Engineer: Which surface of the target does the binder cover?

Analyst: The site on this bacterial GYD domain-containing protein spans two helical stretches, a short loop and neighboring strands. The structures and every gain or loss in binding are computed predictions, not measurements.

Engineer: The target sequence is: MSVFFMFGKYTSRSVREISPEHTRKILEIVGDIGGKVKEMYAVMGAYDLVLVVEFPNLAQALQASVSISRELDISFSTMPALPIEEFDRLVGKS

The starting nanobody, numbered sequentially like the target, is: EVQLVESGGGVVQPGRSLRLSCAASGFIISKKAMHWVRQAPGKGLEWIGNIYAVGQTEYNPSLKSLVTISRDDSTNTLYLQMNSLRAEDTAIYYCAKQTGSYPDADPLELLGYWGKGTLVTVSS

Predicted structure:
Amino acid sequence: MSVFFMFGKYTSRSVREISPEHTRKILEIVGDIGGKVKEMYAVMGAYDLVLVVEFPNLAQALQASVSISRELDISFSTMPALPIEEFDRLVGKS
Amino acid sequence: EVQLVESGGGVVQPGRSLRLSCAASGFIISKKAMHWVRQAPGKGLEWIGNIYAVGQTEYNPSLKSLVTISRDDSTNTLYLQMNSLRAEDTAIYYCAKQTGSYPDADPLELLGYWGKGTLVTVSS
Repeated sequence: MSVFFMFGKYTSRSVREISPEHTRKILEIVGDIGGKVKEMYAVMGAYDLVLVVEFPNLAQALQASVSISRELDISFSTMPALPIEEFDRLVGKS
Repeated sequence: EVQLVESGGGVVQPGRSLRLSCAASGFIISKKAMHWVRQAPGKGLEWIGNIYAVGQTEYNPSLKSLVTISRDDSTNTLYLQMNSLRAEDTAIYYCAKQTGSYPDADPLELLGYWGKGTLVTVSS
């Protein structure tokens, strides 16, 4: 399982339809693809929503991003991430 | 309207194999995480396993060597293959559709839609 940070921004259209139903649908789509939502936050600033998710690989993370965007009209900026301990192990000799 | 209809239950001798079916309607089974659950007489619900939309499966560790979950996307049908059946496998078997993905949730807590179940009796 790999970690991904998904930064979401509502469009002017999707902001009018914000409801707990959006949260449920996001969780359902992620779960159907084999992802696990570790954390989910409403945030302020450049983004409106942050998900910390695990997926088996990049393909599932891309599939989830596209599926949520299509169904809910939420724009995602998605980035793979490593736990800091794993990063330190990989580069610790530098 | 989500509907799940299990079939293939009945009386079977110990040591035999049995394949259960779950016909799904109201959604596309290959786009959803689907589960099998059983309940033995006088016992609680026992999660058997699941298949994700991408086709990867997970199983209850205590049952992993005895069961296989598969699906046929062309018929929108979920299957449970059970091998080397024992008397303790006597139960009502349910298929269920997942509706959540909360971390550390019991798999049973994620299941929003259930079939009516099919009875399997393992008896000599």

What do K32V in CDR1 and Y52S in CDR2 do?

Analyst: The starting binder has no reliable placement, so neither old residue has assignable contacts. The mutant is expected to be a weaker binder. It cannot be placed either, which leaves the drop unexplained, and the start remains the baseline.

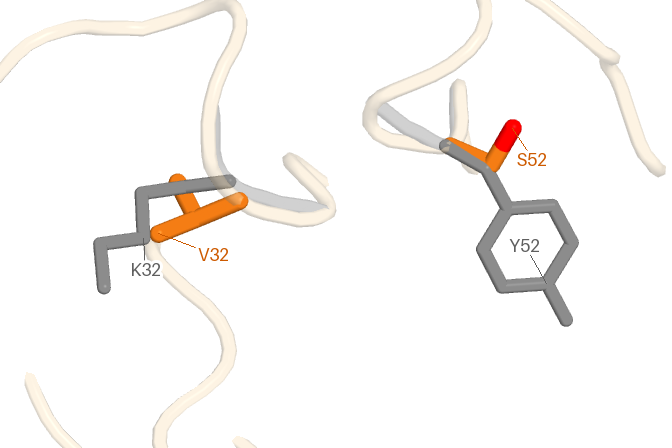
K32V and Y52S, with the old binder overlaid on the new pose, old side chains gray and new ones orange; target residues, blue in close-ups, are too distant to appear. In every panel, a dashed line is a polar contact in that particular model; the text goes by what most predictions agree on, which may be fewer bonds.

Engineer: And V54L in CDR2 with Y102R in CDR3?

Analyst: Again, the old contacts are unknown. Computed binding goes up, and both swaps enter the baseline. L54 grazes target A59 and Q60, while R102 brushes target V37. Such light contacts don't reveal which swap helps.

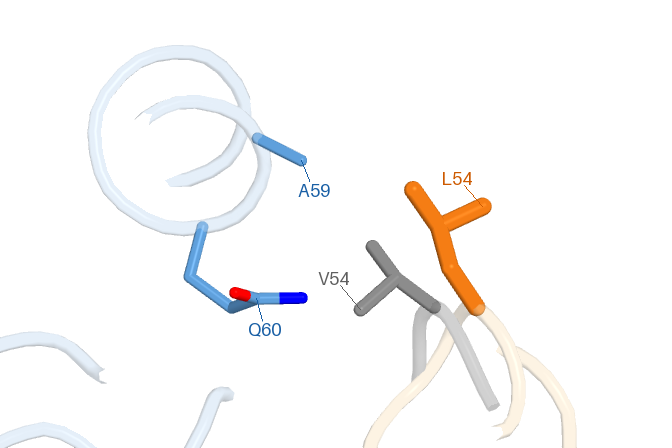
V54L near target A59 and Q60, with the old binder overlaid on the new pose.

Engineer: What about their neighbors, A53R and P103E?

Analyst: A53 just reaches target Q63, and P103 rests on target V37 and K38. This mutant is expected to be a much stronger binder and becomes the baseline. The pose shifts. R53 packs against target D32 and I33, forms a salt bridge and a backbone hydrogen bond with D32, and hydrogen-bonds to S67. E103 lies against target K36, bonds to V37 backbone to backbone and forms a salt bridge with K38, despite the like charge of E54 nearby. Binder K32 also gains a salt bridge to target E28.

Matching charges probably help, and replacing proline frees a backbone NH for pairing with the strand, but neither swap can take sole credit.

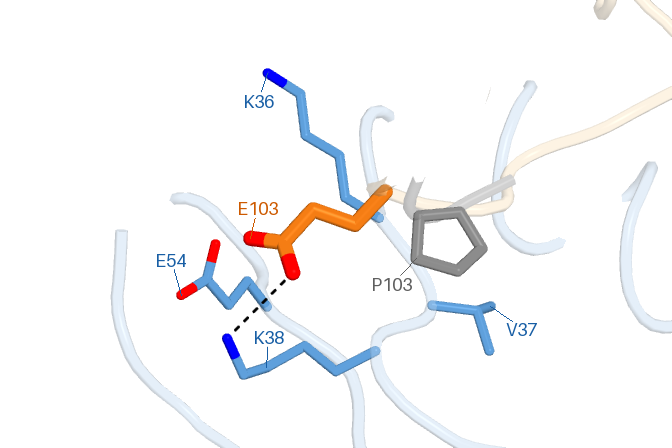
P103E beside target K36, V37, K38 and E54.

Engineer: How do K31H in CDR1 and Q98Y in CDR3 fare?

Analyst: Both old residues skim target D32, and Q98 also skims E28 and G31. Computed binding goes down sharply. H31 and Y98 still touch the target only lightly, so the contacts offer little explanation.

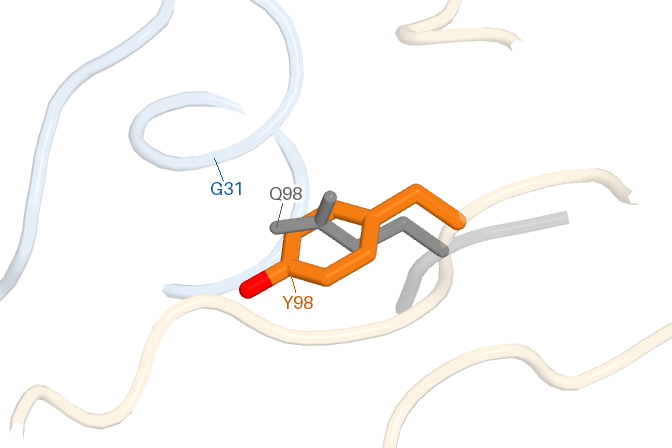
Q98Y near target G31.

Engineer: Suppose CDR3 takes R102G and E103D.

Analyst: R102 brushes target V37, while E103 holds V37 and K38. The pair is predicted to be strongly deleterious. D103 keeps the K38 salt bridge but loses the backbone bond to V37, and binder R53 loses its D32 salt bridge and S67 bond. A shorter acid beside a flexible glycine may seat the loop poorly, even with the same charge at 103.

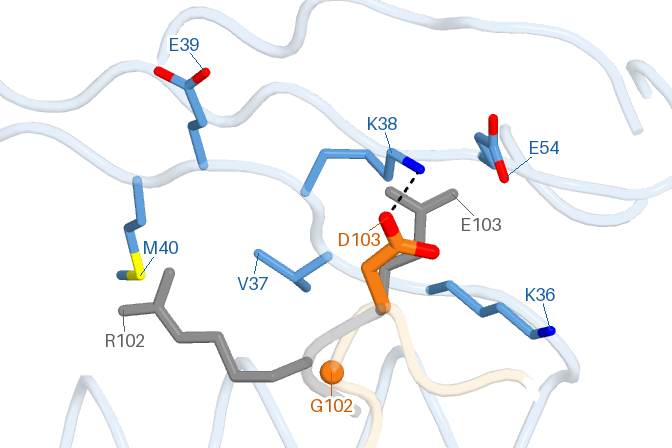
E103D and R102G with target K36 through M40 and E54.

Engineer: What happens with K32R and R102Y?

Analyst: Binder K32 forms salt bridges with target E28 and D32, and R102 has its light V37 contact. The change is predicted to be neutral, so the baseline stays. R32 keeps both bridges, and Y102 settles against target L27 and V37. Either positive side chain seems to suit that acidic pair.

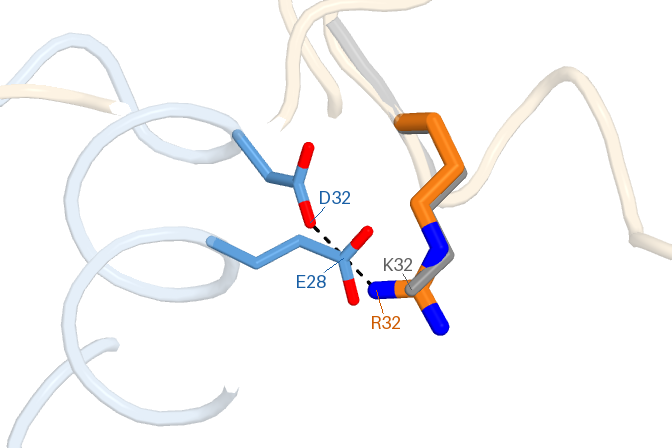
K32R beside target E28 and D32.

Engineer: And Q98N with G100L, both in CDR3?

Analyst: Q98 skims target E28, G31 and D32, and G100 grazes target L27 and G31. The mutant is expected to be a far weaker binder. L100 packs against L27, but binder S101 loses its backbone bond to target V37, and E103 loses its K38 salt bridge. The loop may need glycine's small size or flexibility, though Q98N could also contribute.

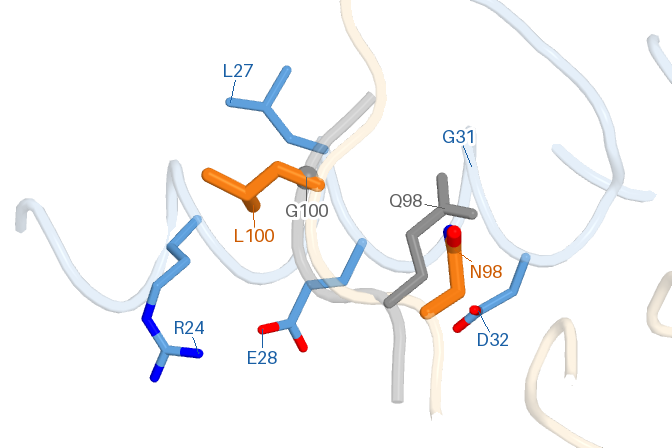
Q98N and G100L with target R24, L27, E28, G31 and D32.

Engineer: What do R53G and R102M do?

Analyst: R53 engages target D32, I33 and S67, whereas R102 only brushes V37. The swaps are predicted to be very harmful. M102 rests on target L27 and V37, but G53 hardly reaches Q60, the pose shifts, and binder K32 loses its bridge to E28. Arginine at 53 probably helps position the whole binder.

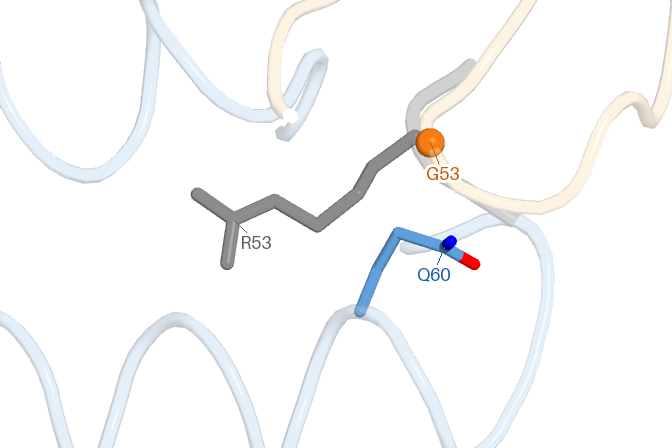
R53G near target Q60, with the old binder overlaid on the new pose.

Engineer: And R53W with R102K?

Analyst: The same contacts are at stake. Computed binding goes down, though less steeply. W53 retains the backbone bond to target D32 and packs against D32, I33 and S67, while K102 grazes V37. Tryptophan's bulk may partly substitute for arginine, but the salt bridge and S67 hydrogen bond are gone.

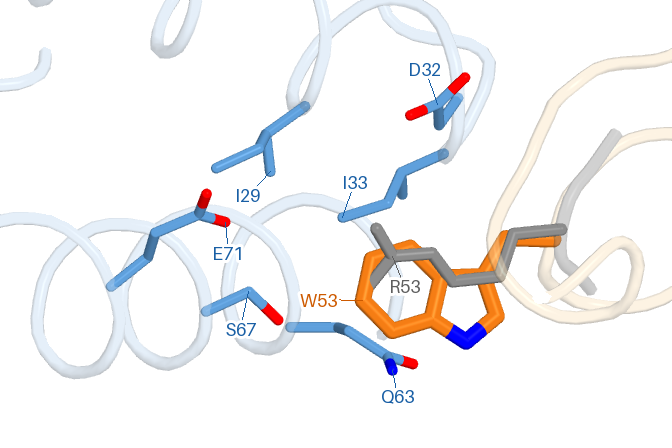
R53W among target I29, D32, I33, Q63, S67 and E71.

Engineer: How about R53A with E103I?

Analyst: The old residues form salt bridges with target D32 and K38, respectively. This is expected to be a much weaker binder. I103 preserves the strand packing and the backbone bond to target V37, but A53 merely skims Q60 and Q63, and the pose shifts. Losing both charge pairs is a likely cause.

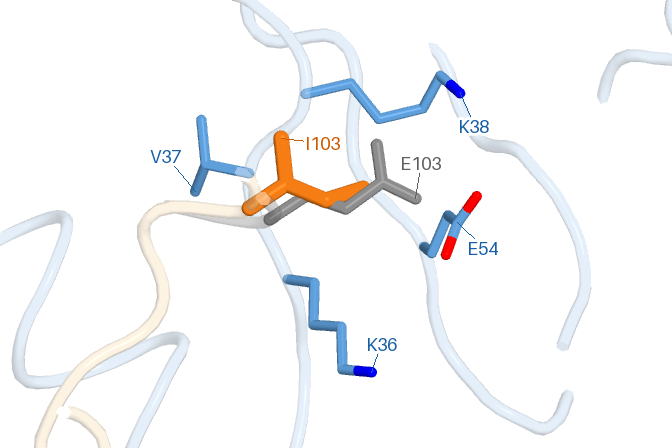
E103I beside target K36, V37, K38 and E54.

Engineer: What about P107I and L108F, farther along CDR3?

Analyst: Neither old residue touches the target consistently. The pair is predicted to be beneficial and joins the baseline. Neither new residue makes steady contact either, so direct contacts don't explain the gain. An effect on the loop's shape is possible.

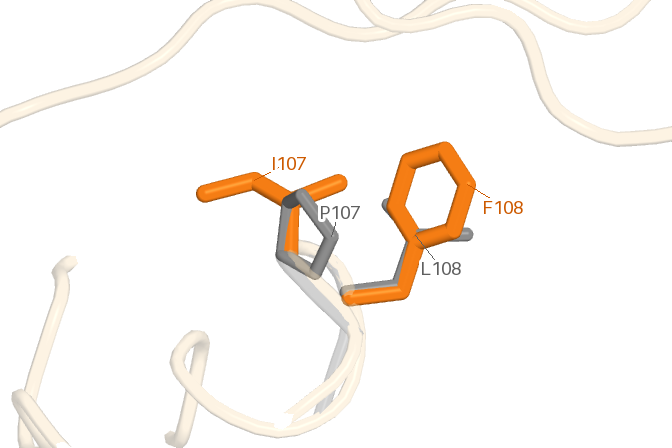
P107I and L108F, with no target residue near enough to draw.

Engineer: What follows from K32H and L54T?

Analyst: K32 pairs with target E28 and D32, and L54 lies against target Q60 and Q63. The swaps are predicted to be harmless but bring no gain, so they aren't kept. H32 hydrogen-bonds to D32, T54 packs against target I33, and binder R53 loses a salt bridge that it makes to target E71 in this baseline. The new contacts may offset the lost charge pairs.

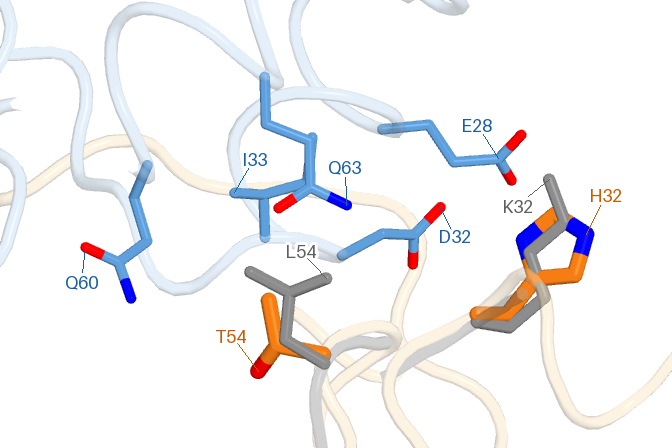
K32H and L54T with target E28, D32, I33, Q60 and Q63.

Engineer: And R53A with E103P, restoring two starting residues?

Analyst: R53 holds target D32, I33, S67 and E71, and E103 holds V37 and K38. Computed binding goes down a long way. The pose shifts, A53 makes only glancing contacts, and P103 rests on the strand without the salt bridge or backbone bond. The swaps at 107 and 108 apparently cannot make up for those interactions.

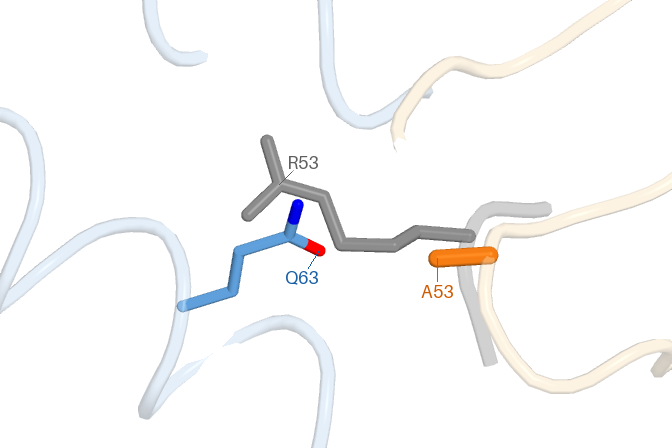
R53A near target Q63, with the old binder overlaid on the new pose.

Engineer: How does CDR3 take T99N and R102T?

Analyst: T99 grazes target R24, L27 and E28, and R102 now packs against L27. The combination is predicted to be highly deleterious. Both new residues make only faint contact, binder K97 loses a salt bridge to target E28, and R53 loses its S67 bond. The old pair may support contacts made by other residues.

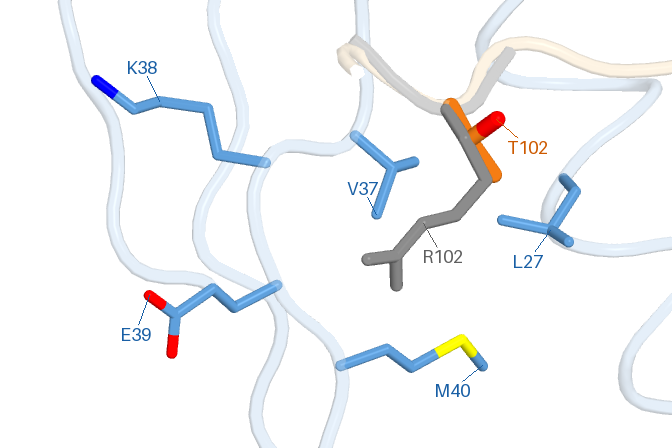
R102T with target L27 and V37 through M40.

Engineer: What about S101I with R102E?

Analyst: S101 hydrogen-bonds to the backbones of target L27 and V37 and nestles against V30, while R102 rests on L27. The mutant is expected to be a far weaker binder. I101 packs against L27 and E28 without either bond, E102 has no stable contact, and the binder's R53 and K97 lose their bridges to D32 and E28. Isoleucine lacks serine's hydroxyl and may be too bulky here, although the charge reversal at 102 could matter too.

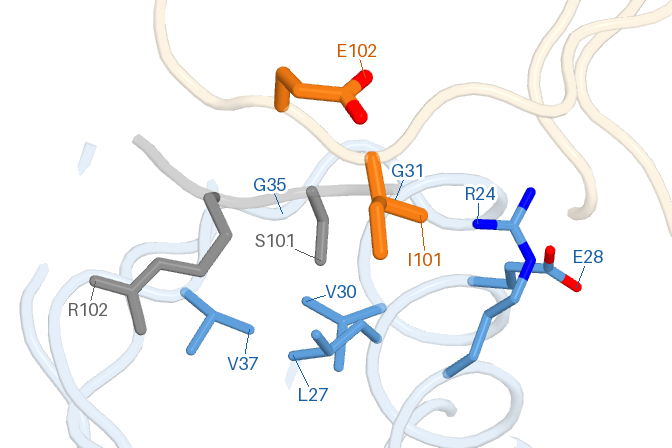
S101I and R102E with target residues including L27, E28, V30 and V37.

Engineer: And K31N with Q98Y?

Analyst: K31 lightly touches target D32, and Q98 skims E28, G31 and D32. Computed binding goes down steeply. N31 still grazes D32, and Y98 presses against G31. Both mutants with Y98 fare badly, suggesting the ring fits poorly beside this helix, but both also remove binder K31.

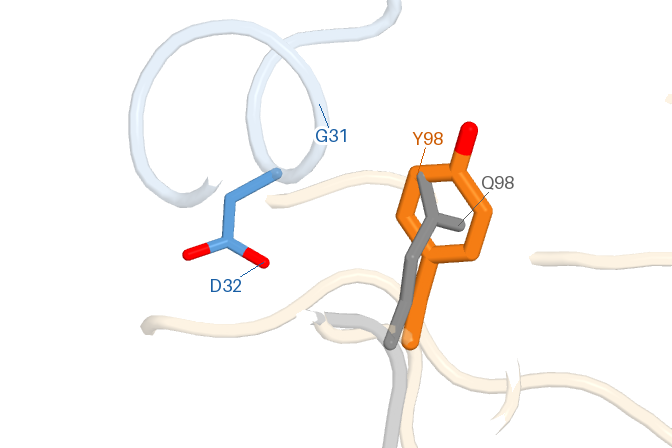
Q98Y beside target G31 and D32.

Engineer: What do R53N and R102S give?

Analyst: R53 bridges to target D32 and E71, and R102 lies on target L27. The swaps are predicted to be very harmful. N53 packs against target I33 and hydrogen-bonds to Q63, S102 makes little contact, and binder K32 loses its E28 bridge. A short, neutral side chain probably cannot replace arginine's reach and charge at 53.

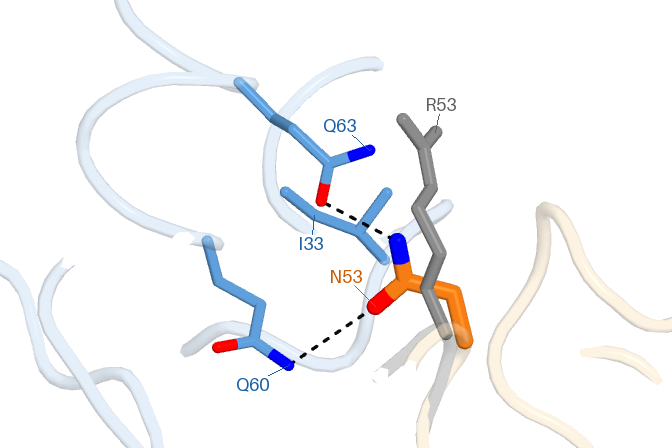
R53N with target I33, Q60 and Q63.

Engineer: And Y52H with E103Y?

Analyst: Y52 covers G34 in the target's loop, and E103 engages target V37 and K38. This is expected to be a weaker binder. H52 adds packing against target D32 and I33, while Y103 keeps the V37 backbone bond and lies against K36, K38 and E54. The lost K38 salt bridge may outweigh the extra packing, though Y52H could share the responsibility.

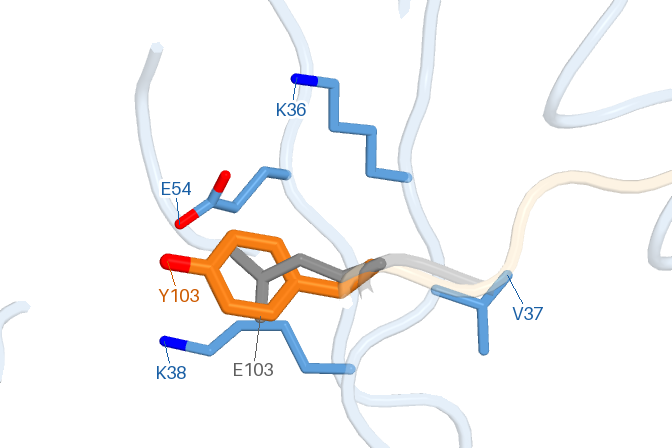
E103Y beside target K36, V37, K38 and E54.

Engineer: Which design comes out best overall?

Analyst: The baseline carrying A53R, V54L, Y102R, P103E, P107I and L108F. It has a confidently modelled interface and is expected to be a much stronger binder than the start.

Its sequence is: EVQLVESGGGVVQPGRSLRLSCAASGFIISKKAMHWVRQAPGKGLEWIGNIYRLGQTEYNPSLKSLVTISRDDSTNTLYLQMNSLRAEDTAIYYCAKQTGSREDADIFELLGYWGKGTLVTVSS

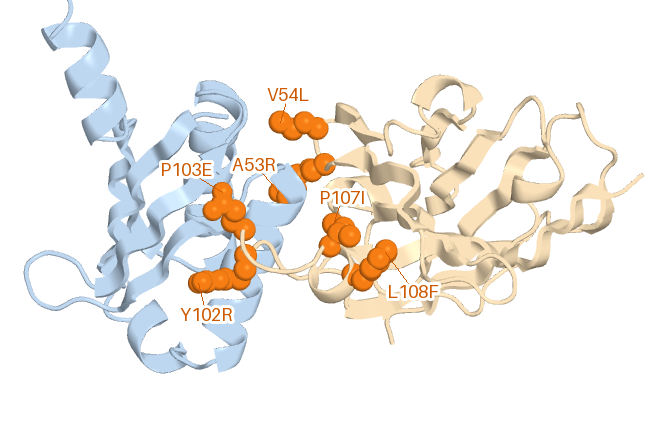
The final complex, with the target pale blue, the binder pale orange and side chains changed from the start as orange spheres.

Engineer: So what does this target want from a binder?

Analyst: The predictions favor two charged anchors: arginine at binder 53, reaching target D32, S67 and E71, and glutamate at binder 103, pairing with target K38 while its backbone bonds to V37. They also favor a small, hydrogen-bonding serine at 101 beside glycine at 100. Binder K32 and K97 meet the acidic helix, Y52 and L54 supply packing, and I107 with F108 appears to help indirectly.

Binder positions 32, 54 and 102 tolerate some alternatives. The predictions disfavor shortening or neutralizing the anchors, adding bulk at 100 or 101, and replacing K31 and Q98 or T99 and R102 together. Because every swap comes paired with another, these preferences for single positions remain inferences.